# Shaping a minibinder against a HEPN AbiU2-like protein

The target was a HEPN AbiU2-like domain-containing protein from Pseudomonadota.

Target sequence: MDESDHIRDVYAYFGRAIYFAQALEQAIFIHLIFFDFYPNNAKTFKDQKDWEQKFNNYEAQELGKTMGRLIQKLKDSGQPTEEIKIILSEALKQRNRLAHHYFSEKAVPFMSEAGRDSMISELEQIQELFMSASQLIDDLTMPVARKYGLTEEKHQKMMEELLANSE

Starting binder sequence: RVRPPTPLARAAAAGVLAVLDAYRAAVASGSSSRRARRLRRFLRYLLSRAFLLYQTFMYFFGALTGDQDDVERQLQAFVDEARRR

Predicted complex (target, then binder):
Amino acid sequence: MDESDHIRDVYAYFGRAIYFAQALEQAIFIHLIFFDFYPNNAKTFKDQKDWEQKFNNYEAQELGKTMGRLIQKLKDSGQPTEEIKIILSEALKQRNRLAHHYFSEKAVPFMSEAGRDSMISELEQIQELFMSASQLIDDLTMPVARKYGLTEEKHQKMMEELLANSE
Amino acid sequence: RVRPPTPLARAAAAGVLAVLDAYRAAVASGSSSRRARRLRRFLRYLLSRAFLLYQTFMYFFGALTGDQDDVERQLQAFVDEARRR
């Protein structure tokens, strides 16, 4: 692999890791819809238009927060176990590192083939941390989601149908 | 009467279609390289997450309106249309 392609791969794996950090944020937001927004607003539902306005305001408020503030809100809910809280804290640490410090920390390794290979390996591990955290949050959410009709089985079935005839 | 999807559900649905198009393009390339296989795996995962988000918004509104059968019909119609794309 030439050096240019190898450098491009580092940026690609960095972008993937950032994407999975955003996927974790989405998983937390979905959980908060079921456990925070719905319980606090279901009793005052007037019509679809009123509800859409309340939801849009909630989304703007919550997605305007940093990931750290969203994670703290989830921790304070009492829903996560201590093990899950530890994993979320590590995920937050790595997301902040990716966003603010990663390439300055890696300035020297980035200049060599061996250093770039190490960076790619590390970025894959960080991606796996975000995926694992997202799965743990989904596991907290799904009992309530099932109550409202969304099940893993329905998701899997429709994914199979969506991908049918991918030729 | 069928309740229209919210702007958020419509945005999520558009996101599903965009990722589906990218996934299909990666599959159509036919490459067996490790890089190509990892790209297809990544796009499939991304598609799964995008669709889950769309489903979440749809089932959530169905729960509030009490019309889960309508949500199921709209999701099926979306999948049927996306397959024809």
């Amino acid at each position: 692999m030439d050096e240019s392609d190898h450098i491009r791969d580092v940026y690609a794996y960095f972008g993937r890791a950032i994407y999975f950090a955003q996927a974790l944020e989405q998983a937390i937001f979905i959980h908060l819809i079921f456990f925070d927004f719905y319980p606090n607003n279901a009793k005052t539902f007037k019509d679809q238009k009123d509800w859409e306005q309340k939801f849009n305001n909630y989304e703007a408020q919550e997605l305007g927060k940093t990931m750290g503030r969203l994670i703290q809100k989830l921790k304070d809910s009492g829903q996560p176990t201590e093990e899950i809280k530890i994993i979320l804290s590590e995920a937050l640490k790595q997301r902040n590192r990716l966003a603010h410090h990663y390439f300055s920390e890696k300035a020297v390794p980035f200049m060599s083939e061996a250093g770039r290979d190490s960076m790619i390996s590390e970025l894959e591990q960080i991606q796996e941390l975000f995926m694992s955290a997202s799965q743990l949050i989904d596991d907290l959410t799904m009992p309530v989601a099932r109550k409202y009709g969304l099940t893993e089985e329905k998701h899997q079935k429709m994914m199979e149908e969506l991908l049918a005839n991918s030729e | 009467r069928v309740r229209p999807p919210t702007p958020l559900a419509r945005a999520a649905a558009a996101g599903v279609l965009a990722v589906l198009d990218a996934y299909r393009a990666a599959v159509a390339s036919g490459s067996s390289s490790r890089r190509a296989r990892r790209l297809r795996r990544f796009l499939r995962y991304l598609l799964s997450r995008a669709f889950l988000l769309y489903q979440t918004f749809m089932y959530f509104f169905g729960a509030l309106t009490g019309d889960q059968d309508d949500v199921e019909r709209q999701l099926q119609a979306f999948v049927d249309e996306a397959r024809r794309r």

All structures and outcomes here were predictions, with no affinity measurements behind them.

## Around target Tyr19, Tyr38 and Phe55

The starting binder served as the template for a mutant combining Arg3 to Ala, Leu8 to His and Leu46 to Pro. The modelled interface deteriorated sharply. Binder Leu8 had rested against target Phe55 and Glu59, and Leu46 against target Tyr19, while Arg3 had no stable partner. The mutant could not be placed reliably. Proline lacks the backbone NH needed for helical hydrogen bonding, so it may have disrupted the binder's second helix.

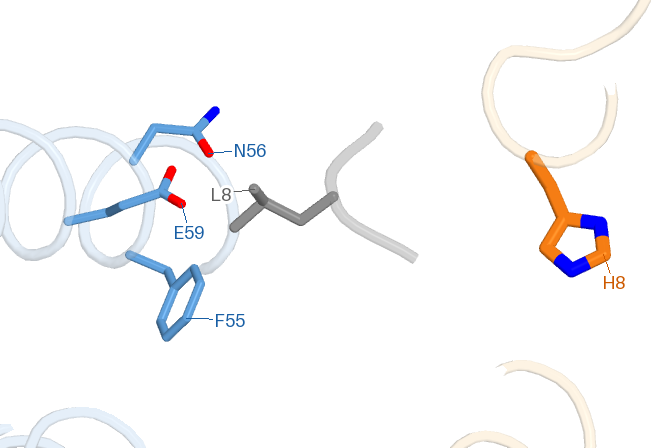
Leu8 to His overlaid on the template's pose near target Phe55, Asn56 and Glu59, with the old side chain gray, the new one orange and target residues blue. Here and below, any dashes link polar atoms that lie close in one sampled model; the text goes by what most predictions agree on, which may be fewer bonds.

With Val27 to Ser, Leu46 to Lys, Ser48 to Met and Leu64 to Tyr, the modelled interface again deteriorated severely. No dependable pose emerged, leaving only the old contacts as clues. Methionine could not replace binder Ser48's hydrogen bond to target His155, lysine added charge where leucine had met target Tyr19, and tyrosine may have crowded target Tyr38 and Trp51.

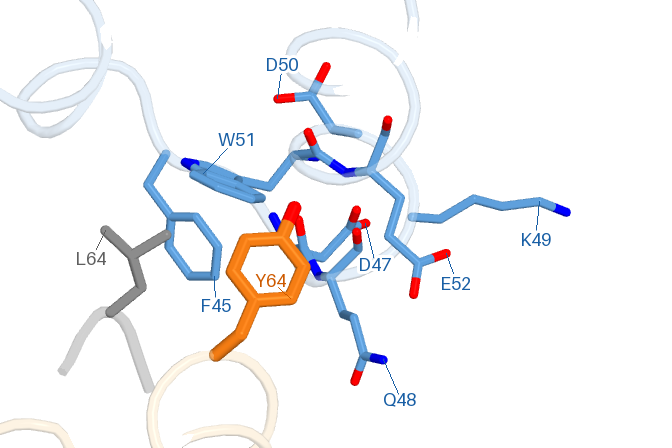
Leu64 to Tyr overlaid on the template's pose near target Phe45, Gln48 and Trp51.

Ala11 to Arg together with Phe60 to Leu improved the modelled interface, and this mutant became the template. Where alanine had made no lasting contact, the long, positive Arg11 formed a salt bridge with target Glu59. Binder Phe60 had touched target Ile33, Phe37, Tyr38, Trp51 and Phe55, whereas leucine settled against target Phe34, Tyr38 and Tyr148. A flexible aliphatic chain may have fitted among these rings more easily, although either mutation could have supplied the gain.

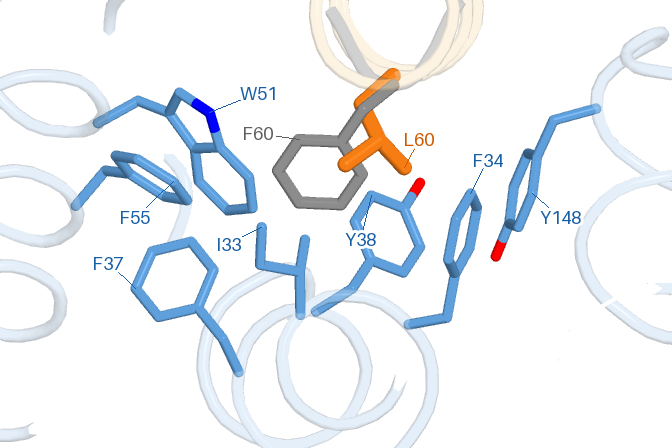
Phe60 to Leu among target Phe34, Tyr38, Trp51 and Tyr148.

## The target's C-terminal helix and the surface near Ile30

Arg24 to Asn, Phe51 to Leu and Leu64 to Ile came next, and the modelled interface improved. Binder Asn24 hydrogen-bonded to target Ser166, which arginine had only grazed. Leu51 retained the ring's contacts with target His155, Met158, Met159 and Leu162 using less bulk. Ile64 added target Ala42 to its position's contacts with target Tyr38, Phe45 and Trp51. All three mutations passed into the template, their separate contributions unknown.

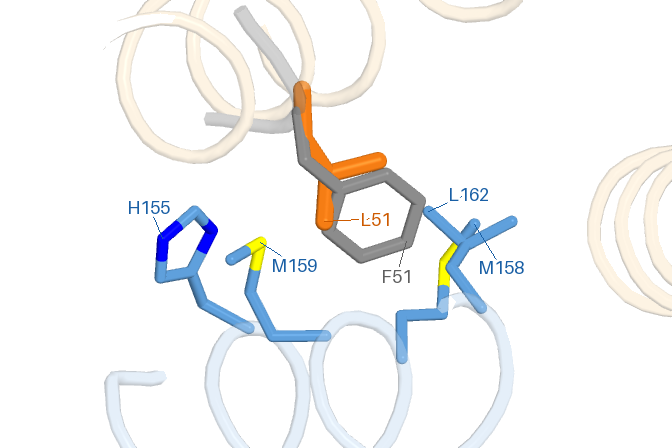
Phe51 to Leu beside target His155, Met158, Met159 and Leu162.

When Arg49 to Met was combined with Gln55 to Asn and Leu60 to Val, the modelled interface deteriorated. Neutral Met49 gave up the salt bridge to target Asp138, the shorter Asn55 lost the hydrogen bond to target His155, and Val60 no longer reached target Tyr38 or Tyr148. Any of these losses could have mattered, and the template was retained.

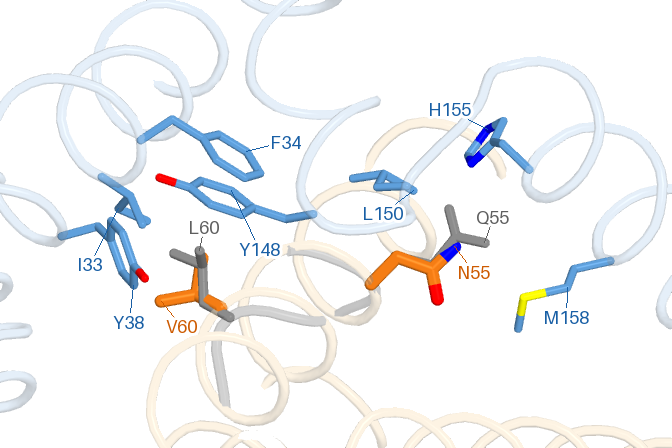
Leu60 to Val and Gln55 to Asn with target Phe34, Tyr38, Tyr148 and His155.

Arg44 to Leu, Leu46 to Val and Leu52 to Gln left the modelled interface about the same and were not kept. Binder position 44 lost its salt bridge to target Glu167 but still touched target Leu163, and Val46 preserved contact with target Tyr19. Gln52 traded packing against target Leu150 and His155 for a hydrogen bond to target Asp138, possibly an even exchange.

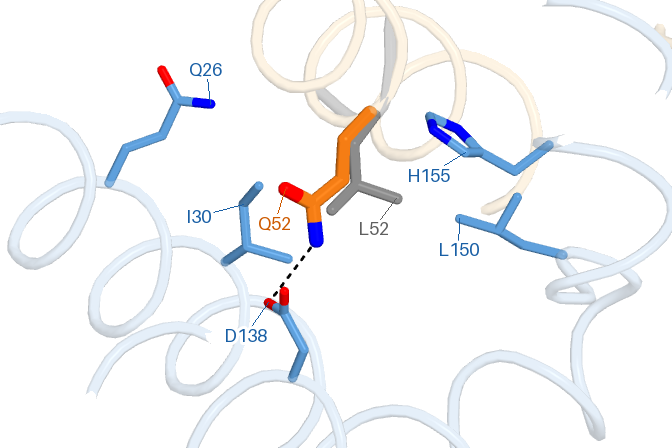
Leu52 to Gln near target Ile30, Asp138, Leu150 and His155.

## Aromatic and methionine-rich patches

A mutant carrying Asn24 to Asp, Arg35 to Leu, Leu46 to Ala and Leu60 to Phe made the modelled interface deteriorate greatly. Binder Asp24 kept the hydrogen bond to target Ser166, but Leu35 lost the salt bridge to target Asp9, and Ala46 scarcely reached target Tyr19. Phe60 returned to its earlier neighbours, abandoning target Phe34 and Tyr148. This was consistent with a preference for leucine there, without isolating it.

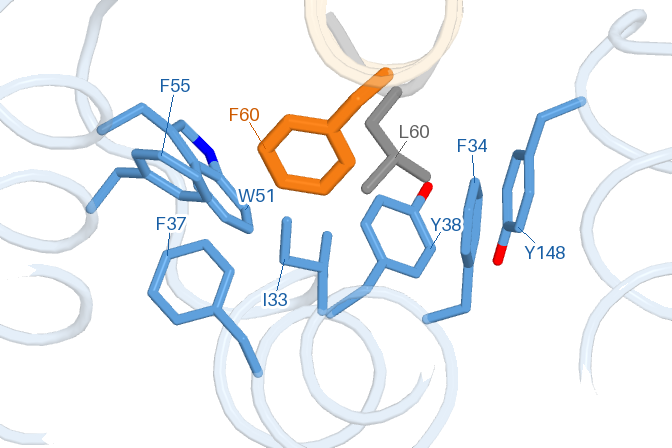
Leu60 to Phe among target Phe34, Phe37, Tyr38, Trp51 and Tyr148.

After Tyr45 to Phe, Leu46 to Val and Phe57 to Leu, the modelled interface held steady, and the template stayed in place. Without its hydroxyl, the binder's ring at 45 still lay against target Phe20 and also met target Tyr19 and Ala23. Val46 remained on target Tyr19 and Leu57 on target Phe55. These hydrophobic substitutes apparently did much the same work as the originals.

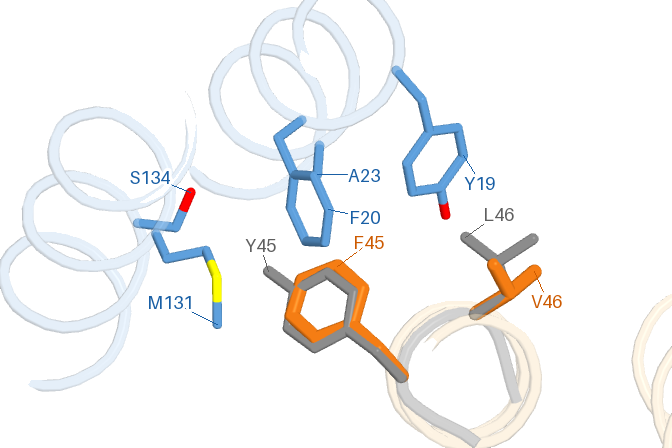
Tyr45 to Phe and Leu46 to Val beside target Tyr19, Phe20 and Ala23.

Pairing Tyr23 to Leu with Leu51 to Tyr caused the modelled interface to deteriorate. Binder Tyr23 had leaned on target Leu163 and Ser166 and hydrogen-bonded to target Glu167, and leucine maintained none of this. Tyr51 kept its other partners but lost target His155. Either the missing contacts at 23 or the added bulk at 51 could have been responsible.

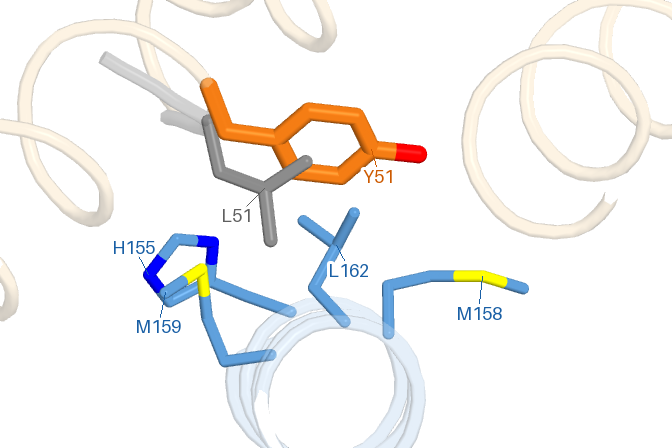
Leu51 to Tyr beside target His155, Met158, Met159 and Leu162.

Thr56 to Ile was tested alongside Leu60 to Phe, and the modelled interface deteriorated steeply. Binder Ile56 stayed on target Phe34 while exchanging target Ile33 for Ile30 and Leu150. Phe60 also touched target Phe34 this time, but again missed target Tyr148. Both mutants that restored this ring fared much worse, which suggested that a hydrophobic side chain also needed a suitable shape here.

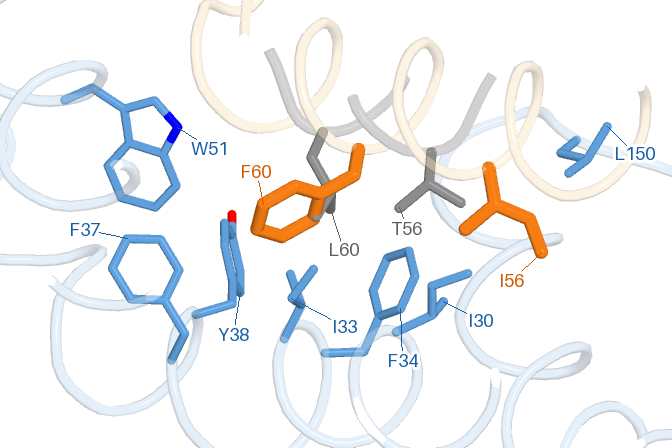
Leu60 to Phe and Thr56 to Ile with target Ile30, Phe34, Tyr38 and Leu150.

## Along the binder's second helix

Arg35 to Leu, Ser48 to Val and Phe57 to Glu made little difference to the modelled interface and were not carried forward. The salt bridge to target Asp9 and serine's hydrogen bond to target His155 both disappeared, so neither seemed essential. Binder Val48 still touched target Met159. Glu57 stayed against target Phe55 despite the nearby negative charge of target Glu52, and rearranged contacts near the binder's N-terminus may have compensated.

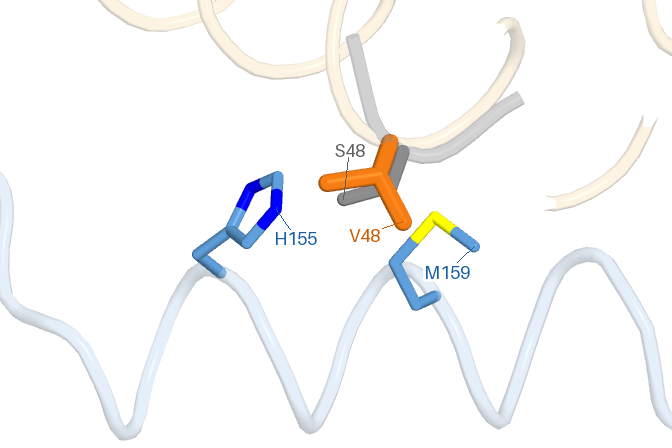
Ser48 to Val next to target His155 and Met159.

With Tyr45 to Ala, Leu46 to Tyr, Arg49 to His and Leu75 to Met, the modelled interface deteriorated. Binder His49 touched target Ala23 but lost arginine's hydrogen bond to target Gln26 and its salt bridge to target Asp138. Binder positions 45, 46 and 75 kept their respective target partners, Phe20, Tyr19 and Met158. Alanine offers far less surface than a ring, however, so the cost could not be assigned to position 49 alone.

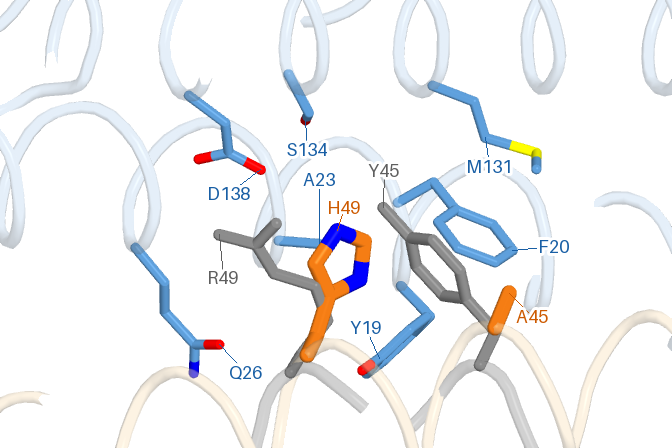
Arg49 to His and Tyr45 to Ala near target Phe20, Ala23, Gln26 and Asp138.

Arg44 to Asn, Leu51 to Trp and Ala63 to Thr brought a large deterioration of the modelled interface. Binder Asn44 lost the salt bridge to target Glu167, a loss tolerated in an earlier mutant. Trp51 and Thr63 kept their predecessors' partners, so the contacts did not readily explain the size of the drop. Crowding was plausible, either by the indole against the target's C-terminal helix or by threonine against target Tyr38 and Tyr148.

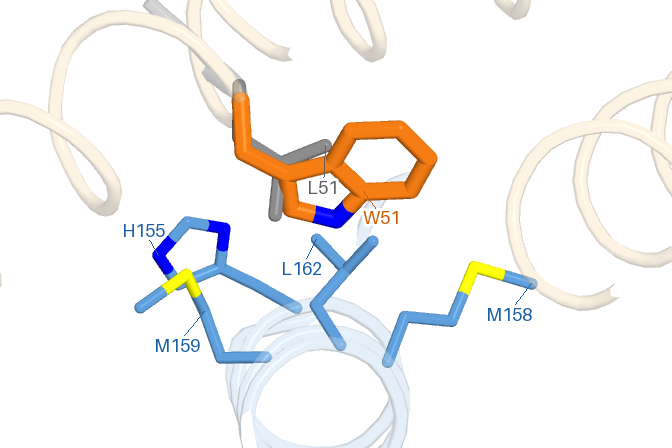
Leu51 to Trp against target His155, Met158, Met159 and Leu162.

Following Arg38 to Lys, Leu47 to Phe and Val79 to Ala, the modelled interface was essentially unchanged, and the template was kept. Lysine preserved the positive charge and the salt bridge to target Glu124, though not the hydrogen bond to target Tyr13. Binder Phe47 gained target Leu162, while Ala79 only brushed target Met158 and Glu161. Gains and losses may have cancelled.

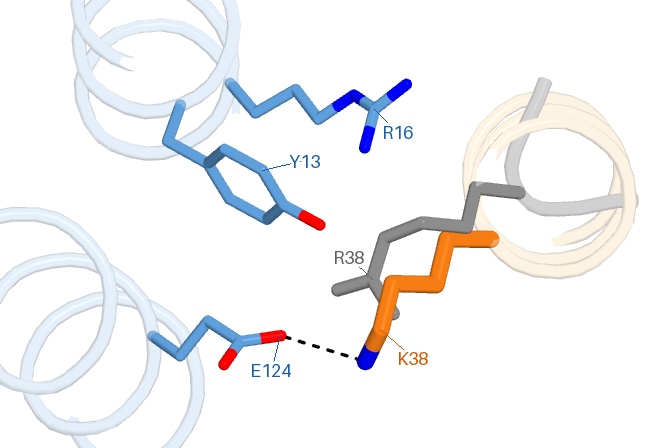
Arg38 to Lys with target Tyr13, Arg16 and Glu124.

## Around target Glu52, Leu150 and Met158

Ala9 to Gln, Asn24 to Arg, Leu51 to Thr and Phe57 to Val improved the modelled interface and entered the template together. Binder Thr51 kept target His155, Met158 and Met159 while releasing target Leu162, and Val57 still met target Phe55. Gln9 merely skimmed target Glu52, and Arg24 gave up the hydrogen bond to target Ser166. These contacts offered no clear reason for the gain. Smaller side chains may have let the binder settle differently, as its Arg11 gained a hydrogen bond to target Asn56 and its Arg49 reached target Ala27.

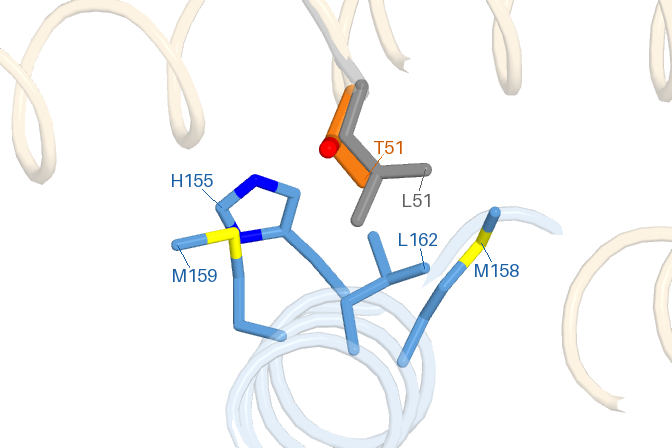
Leu51 to Thr beside target His155, Met158, Met159 and Leu162.

Thr6 to Asn, Arg44 to His, Arg49 to Val and Tyr59 to Phe left the modelled interface roughly level and were not adopted. Binder Asn6 maintained a hydrogen bond to target Glu52. The salt bridges to target Glu167 and Asp138 vanished, while Phe59 extended its contacts beyond target Gly149 and Leu150 to target Tyr148 and Lys154. Either this packing offset the losses, or those bridges contributed little.

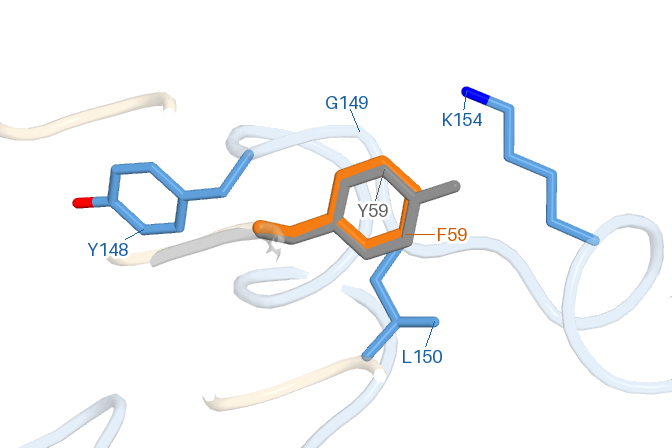
Tyr59 to Phe beside target Tyr148, Gly149, Leu150 and Lys154.

## The interface as a whole

The best design was the template containing Thr51, whose modelled interface was greatly improved over the start. Its net mutations were Ala9 to Gln, Ala11 to Arg, Phe51 to Thr, Phe57 to Val, Phe60 to Leu and Leu64 to Ile.

Final sequence: RVRPPTPLQRRAAAGVLAVLDAYRAAVASGSSSRRARRLRRFLRYLLSRATLLYQTVMYLFGAITGDQDDVERQLQAFVDEARRR

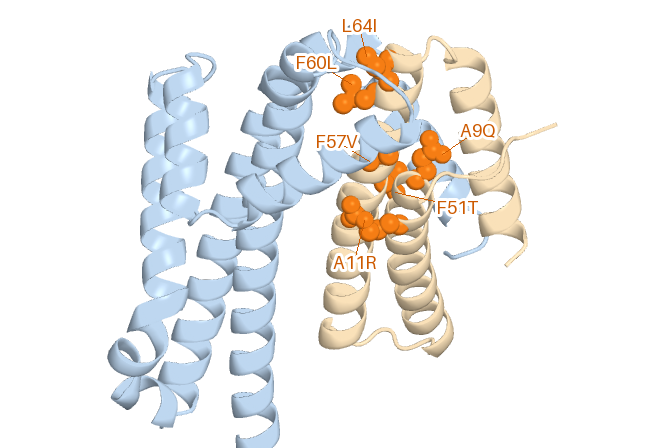
The whole final complex, with the target pale blue, the binder pale orange and side chains that differ from the start as orange spheres.

Mutations always came in groups, so each positional preference remained an inference. The binder's second helix carried most of the interface, and there the predictions favored moderate size. They preferred leucine at 60 against target Phe34, Tyr38 and Tyr148, isoleucine at 64 beside target Trp51, and threonine or leucine at 51 against target His155, Met158 and Met159. Leucine or valine suited position 46 near target Tyr19.

On the binder's first helix, the predictions favored arginine at 11 opposite target Glu59 and keeping tyrosine at 23 near the target's C-terminus. Binder position 57 accepted varied side chains, and the salt bridges from 35, 44 and 49 could each be lost in some combination without evident cost. The choices to avoid, judging by the modelled deteriorations, were aromatic rings at 51, phenylalanine or the shorter valine at 60, and proline, lysine, alanine or tyrosine at 46.